Mutating a nanobody against a Paenibacillaceae metallophosphoesterase

The target was a metallophosphoesterase from Paenibacillaceae, and the sequence used may represent one domain of it. Its binding site combined strands, neighbouring helices and the loops beside them.

Target sequence: MMISQKEEVYTTVHDQEVVLLDMNQGKYFGLEGAAMALWNELSQGPVTTSAILEKWKTIYDQAEDELNSLLTQSLEELTAKRLVVVDT

Starting nanobody (VHH): QWQLVESGGGLVQAGGSLRLSCTASGFTSSIKKMGWYRQTAGNEREWVAFIRSDGSTLYADSVKGRFTISRDNAKNTVYLQMNSLKPEDTAVYYCAAFVRELGSTGLFEYYWGQGTPVTVSS

Nothing was measured in a lab: the structures were predicted, and each effect was judged by how the model rated the interface. Residues are numbered sequentially along each chain, without an antibody numbering scheme.

The starting nanobody relied mostly on CDR3. Its T105 sat against the target's helices, while G106 and F108 made backbone hydrogen bonds with the target's loop residue E32 and strand residue G30, respectively. In CDR1, K32 and K33 reached an acidic patch formed by target E17 and E32. Each round applied its mutations to the incumbent, the best design up to that point.

Round 1 tried L58E/L107F/E109D, and predicted affinity fell. In CDR2, L58 had rested against target D15, so a glutamate there may have brought like charges together. In CDR3, L107 had nestled among target F29, L31, E77, L78 and K81, while E109 only grazed K27 and Y28. The model could not place the variant reliably, and the loss could not be traced to one mutation.

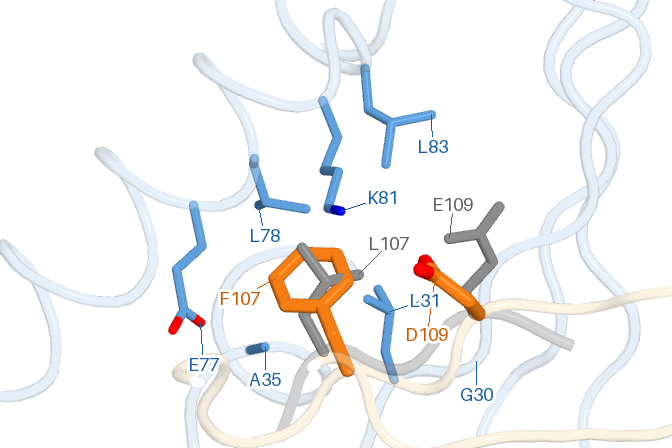
L107F and E109D near target L31, E77, L78 and K81, with old side chains in gray, new ones in orange and target residues in blue. Each close-up shows one of several predicted models, with close polar atoms joined by dashes; a bond that most other predictions lack is treated as absent in the text.

With F50H/T105P/Y110I, round 2 gave a design less likely to bind, by the model. The backbone of T105 had hydrogen bonded to target A34 and A35, and its hydroxyl to S74 and E77. Proline lacks both that hydroxyl and a backbone NH. The other mutations replaced rings that had covered the target's strands, F50 of CDR2 on H14 and E17, and Y110 on V19, Y28, F29 and G30. No dependable structure emerged to separate these possible costs.

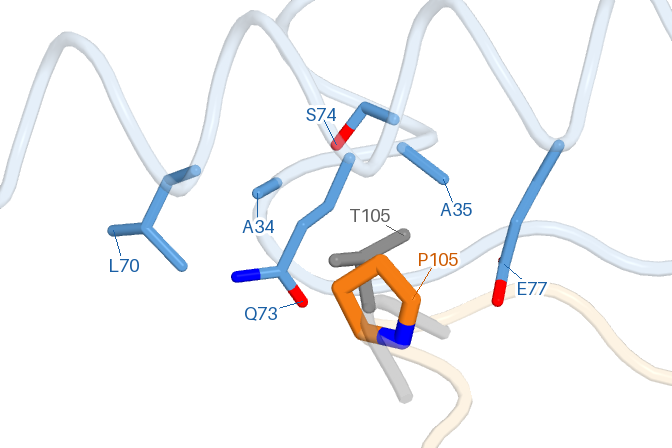
T105P among target A34, A35, S74 and E77.

Round 3 tested L102Y/S104D/L107F, and predicted affinity stayed about level, so the starting design remained the incumbent. In CDR3, L102 had touched target F29 and K81, and S104 had hydrogen bonded to Q73 and E77. The new contacts were uncertain and could not explain the result. Still, L107F had now appeared without a net loss, a caution against blaming it alone for round 1.

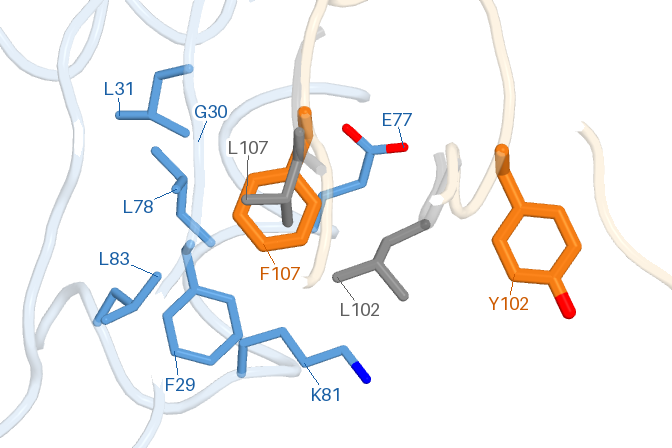
L107F and L102Y beside target F29, L31, E77 and K81.

S104P/T105G lowered predicted affinity in round 4. Both mutations removed hydroxyls that had bonded to the target helix carrying Q73, S74 and E77. Glycine also left position 105 without a side chain to pack there and may have loosened the loop, although the variant's placement was too uncertain to confirm this.

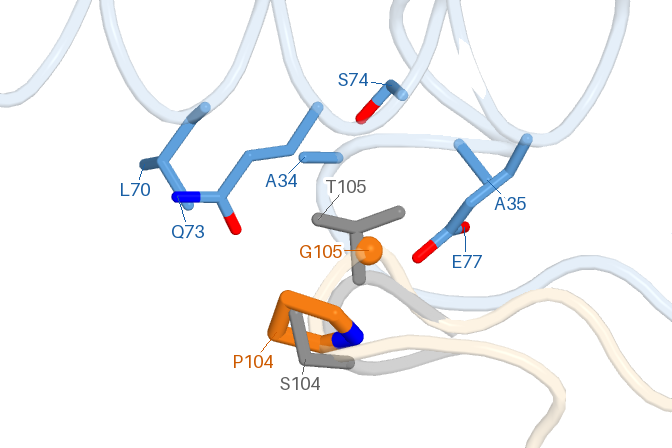
T105G and S104P with target L70, Q73, S74 and E77.

In round 5, L58W/F98Y/F108R made binding less likely, by the model. In CDR3, F98 had lain against target E17 and G30, and F108 against G30 and E32. An arginine near E32 might seem attractive, but a charged group pressed against a strand can cost more in lost hydration than it recovers. Extra bulk at 58, beside target D15, or at 98 was also a possible cause, as no reliable pose was found.

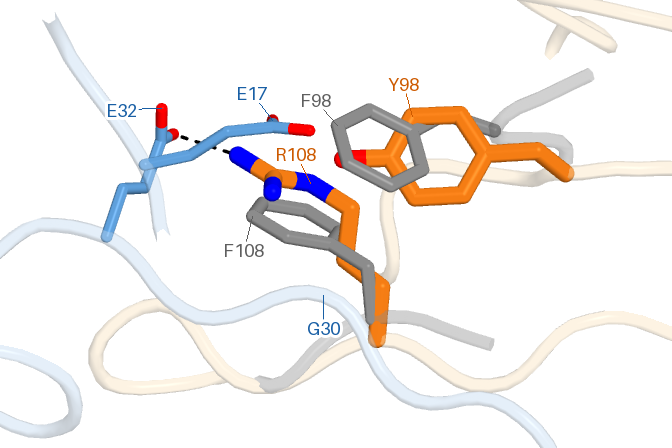
F108R and F98Y near target E17, G30 and E32.

Round 6 introduced F98H/G106I, and predicted affinity dropped. G106 had bonded backbone to backbone with target E32, a close approach that a branched isoleucine could obstruct. Histidine meanwhile put a more polar ring where F98 had met target E17 and G30. The new geometry was unresolved.

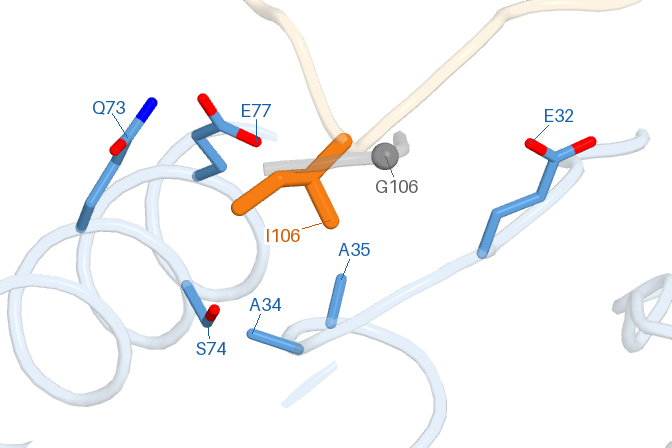
G106I beside target E32, A34 and A35.

After F50L/G106Y in round 7, the model again judged binding less likely and offered no trustworthy pose. Leucine removed the ring that had contacted target H14 and E17, and tyrosine put bulk where glycine had met target E32. Together, rounds 6 and 7 suggested that position 106 had little room, though neither changed it alone.

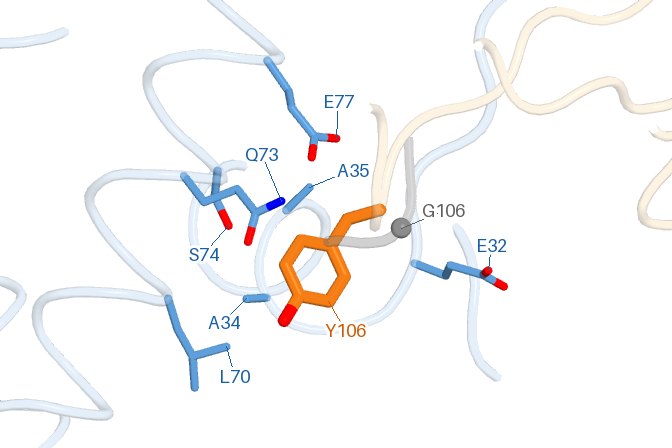
G106Y with target E32, A34, A35 and E77.

Round 8 applied L102P/F108S, and predicted affinity rose, making this the new incumbent. Both positions gave up packing. P102 had no lasting contact where leucine had touched target F29 and K81, and S108 kept only the backbone bond to target G30.

The gains appeared elsewhere in CDR3. R100 formed a salt bridge with target E32, the G103 backbone bonded to target Q73, and E109 settled against target F29. In exchange, S104 lost its bond to Q73 and its backbone bond to E77, and T105 stopped packing against S74. The pair of mutations probably reshaped the loop, which is why contacts beyond the mutated residues deserve a look.

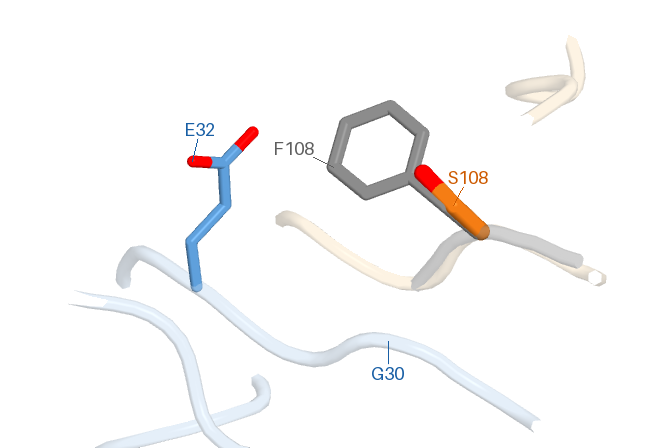
F108S next to target G30 and E32.

Round 9 added S104A/T105G, and predicted affinity fell sharply. In the incumbent, the S104 side chain bonded to target E77, while T105 bonded to S74 and E77 and leaned on Q73. The variant lacked both hydroxyls and could not be placed with confidence. As in round 4, glycine at 105 may have been too small or flexible to seat the loop.

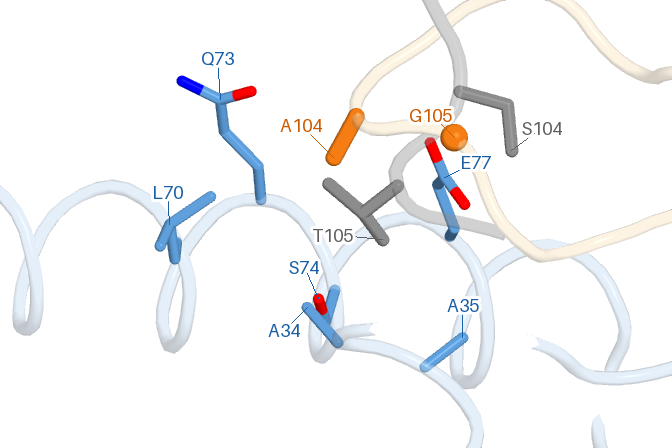
T105G and S104A near target A35, Q73, S74 and E77.

T105Q/E109Q, in round 10, left the nanobody far less likely to bind, by the model. Glutamine may have been too long for the space T105 occupied between the target's helices. At 109, it removed the charge behind the incumbent's salt bridges to target K27 and K81. Without a dependable structure, either explanation remained open.

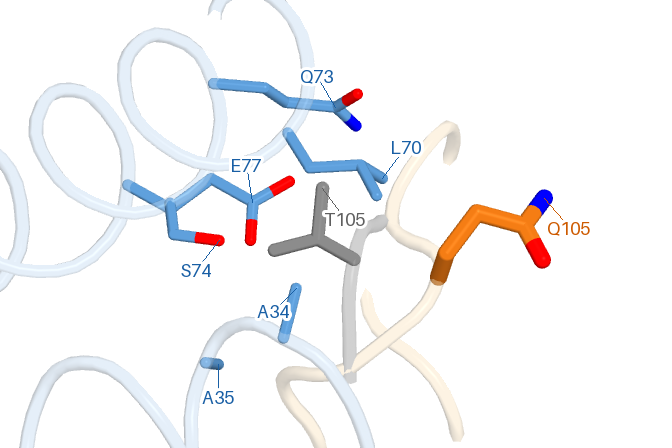
T105Q among target A34, A35, Q73 and E77.

Round 11 combined F98L/S104P/T105A, and predicted affinity rose sharply. All three mutations were carried forward. P104 traded the hydrogen bond to target E77 for packing against L70 and Q73. A105 lost threonine's hydroxyl bonds but kept the backbone bonds to target A34, A35 and E77, and fitted against A35, S74 and E77. L98 brushed target E17 and G30, where F98 had ceased to make steady contact. Elsewhere, binder E101 gained contact with K81, and G103 lost its bond to Q73.

The hydroxyls at 104 and 105 were therefore dispensable in this setting. Round 4 had also included S104P, but with glycine next to it, which suggested that alanine's methyl group mattered. The designs differed at other positions too, so this remained an inference.

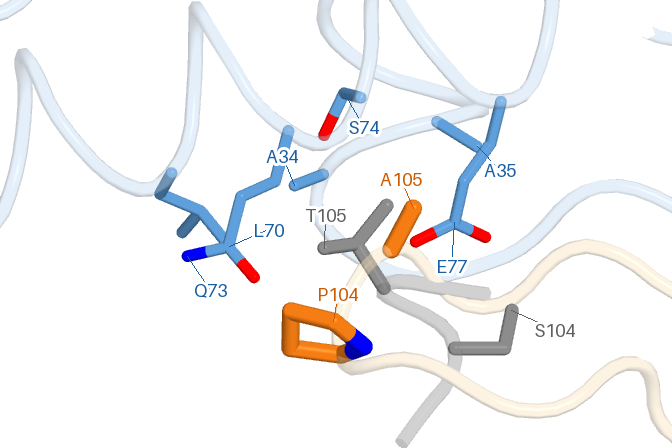
T105A and S104P with target A35, L70, Q73 and S74.

In round 12, K32A/S108R brought a large fall in predicted affinity. Alanine removed the CDR1 lysine's salt bridges to target E17 and E32. Arginine replaced a serine that had only bonded to target G30 through its backbone. No reliable pose resulted, but a new positive charge at 108 evidently did not make up for the one removed.

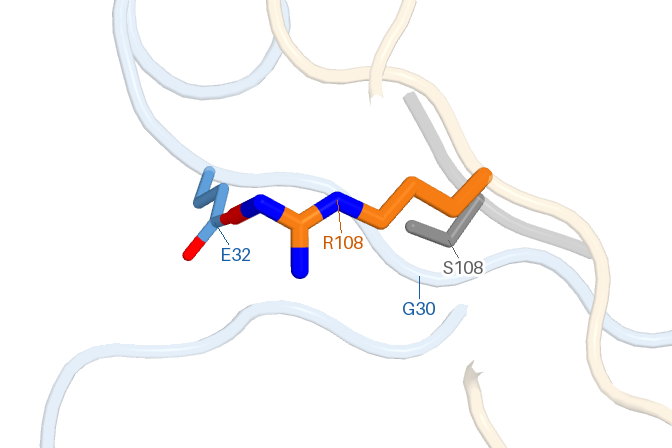
S108R beside target G30 and E32.

Round 13 tried L58I/S108M, which was more likely to bind, by the model, and became the incumbent. I58 touched target D15 as leucine had. M108 kept the backbone bond to target G30 and added packing across G30, L31 and E32, while binder A105 lost its packing against E77. A flexible, uncharged side chain plausibly suited this shallow surface, although its effect was not separated from that of L58I.

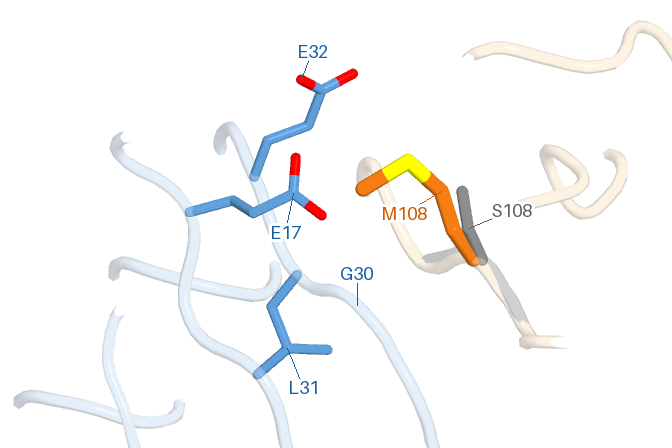
S108M with target E17, G30, L31 and E32.

K33H/I58L followed in round 14, and predicted affinity declined. K33 had formed salt bridges with target D15 and E17, whereas the shorter, mostly neutral histidine scarcely reached E17. L58 still contacted D15, so the lost charge pairing was the likelier cause. Added packing of framework E44 on target L21, and of A105 on target E77, did not compensate.

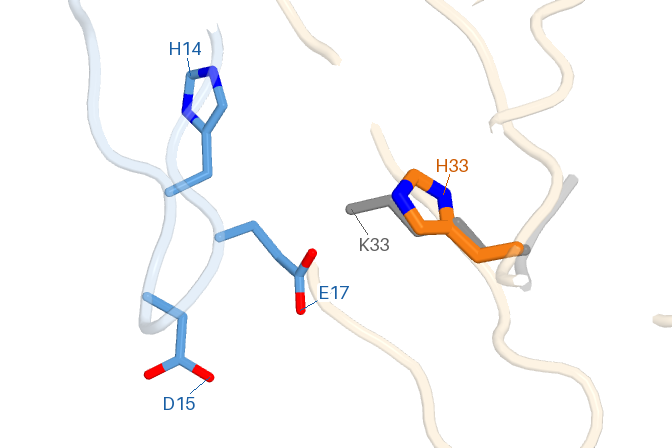
K33H near target H14, D15 and E17.

With E109S/Y110R in round 15, the model found binding far less likely. Serine could not reproduce the salt bridges from E109 to target K27 and K81. Y110 had lain over target Y28 and F29 and paired with the Y28 backbone, and arginine swapped its ring for a positive charge near those lysines. Repulsion and lost packing were both plausible, though the variant's own pose was uncertain.

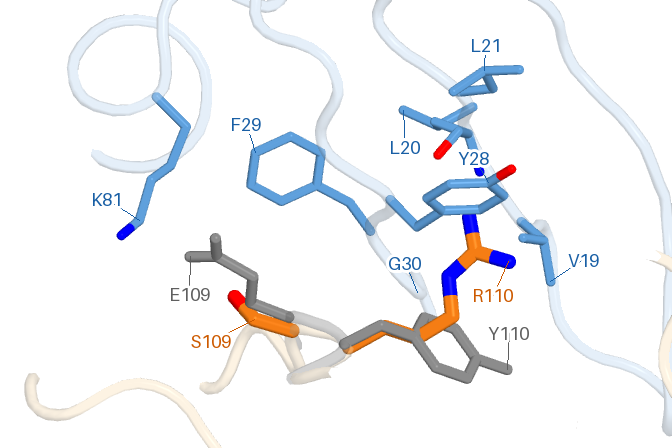
Y110R and E109S, overlaid on the earlier design's pose, with target V19, Y28, F29 and K81.

Round 16 tested G106N/E109W, and predicted affinity fell steeply. Asparagine added a side chain where glycine had closely approached target E32, and tryptophan replaced the acid that paired with target K27 and K81. The new contacts could not be determined, but the result matched earlier losses involving each position.

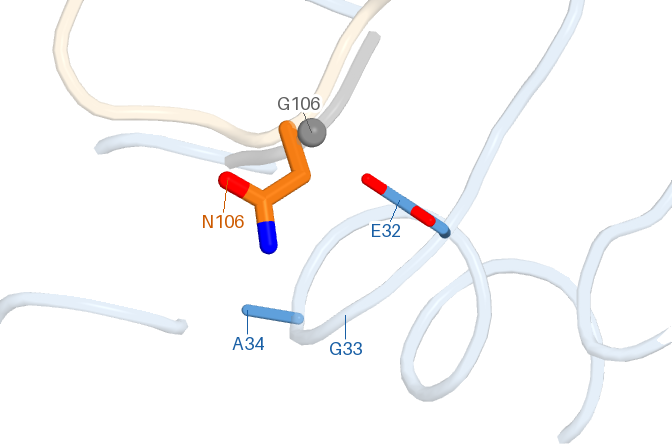
G106N beside target E32, G33 and A34.

The best design overall came from round 13 and differed from the start by L58I/F98L/L102P/S104P/T105A/F108M. Its predicted affinity was far higher than the starting nanobody's, and its interface was modelled with confidence.

Final sequence: QWQLVESGGGLVQAGGSLRLSCTASGFTSSIKKMGWYRQTAGNEREWVAFIRSDGSTIYADSVKGRFTISRDNAKNTVYLQMNSLKPEDTAVYYCAALVREPGPAGLMEYYWGQGTPVTVSS

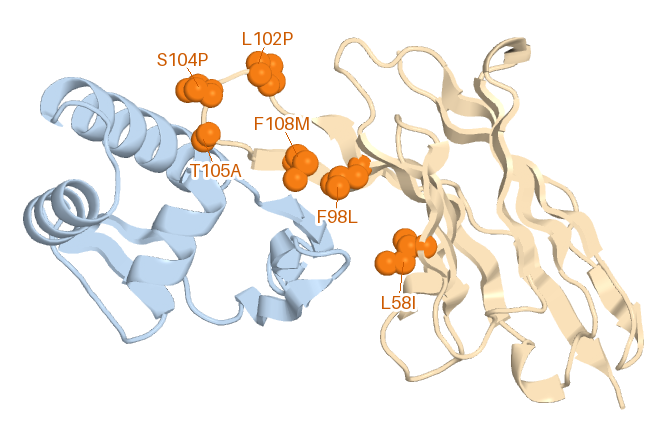
The whole final complex, with the target in pale blue, the binder in pale orange and side chains that differ from the start as orange spheres.

Against this target, the predictions favored a CDR3 held by backbone hydrogen bonds, from binder 105 to target A34 and A35, 106 to E32, 108 to G30, and 110 to Y28. They favored compact residues by the helices, with proline at 104, alanine at 105 and glycine at 106. Larger, mostly hydrophobic side chains completed the packing, with L107 on target F29, E77 and K81, M108 along G30 to E32, and Y110 and framework W112 on Y28. Complementary charges surrounded this core: binder K32, K33, R52 and R100 faced the acidic patch of target D15, E17 and E32, while binder E101 paired with K81, and E109 with K27 and K81.

The predictions disfavored designs with a side chain at 106, glycine, proline or glutamine at 105, arginine at 108, or a replacement for K32, K33, F50, E109 or Y110. Because every round changed several residues, these preferences were best supported where they recurred, as at 105, 106 and 109.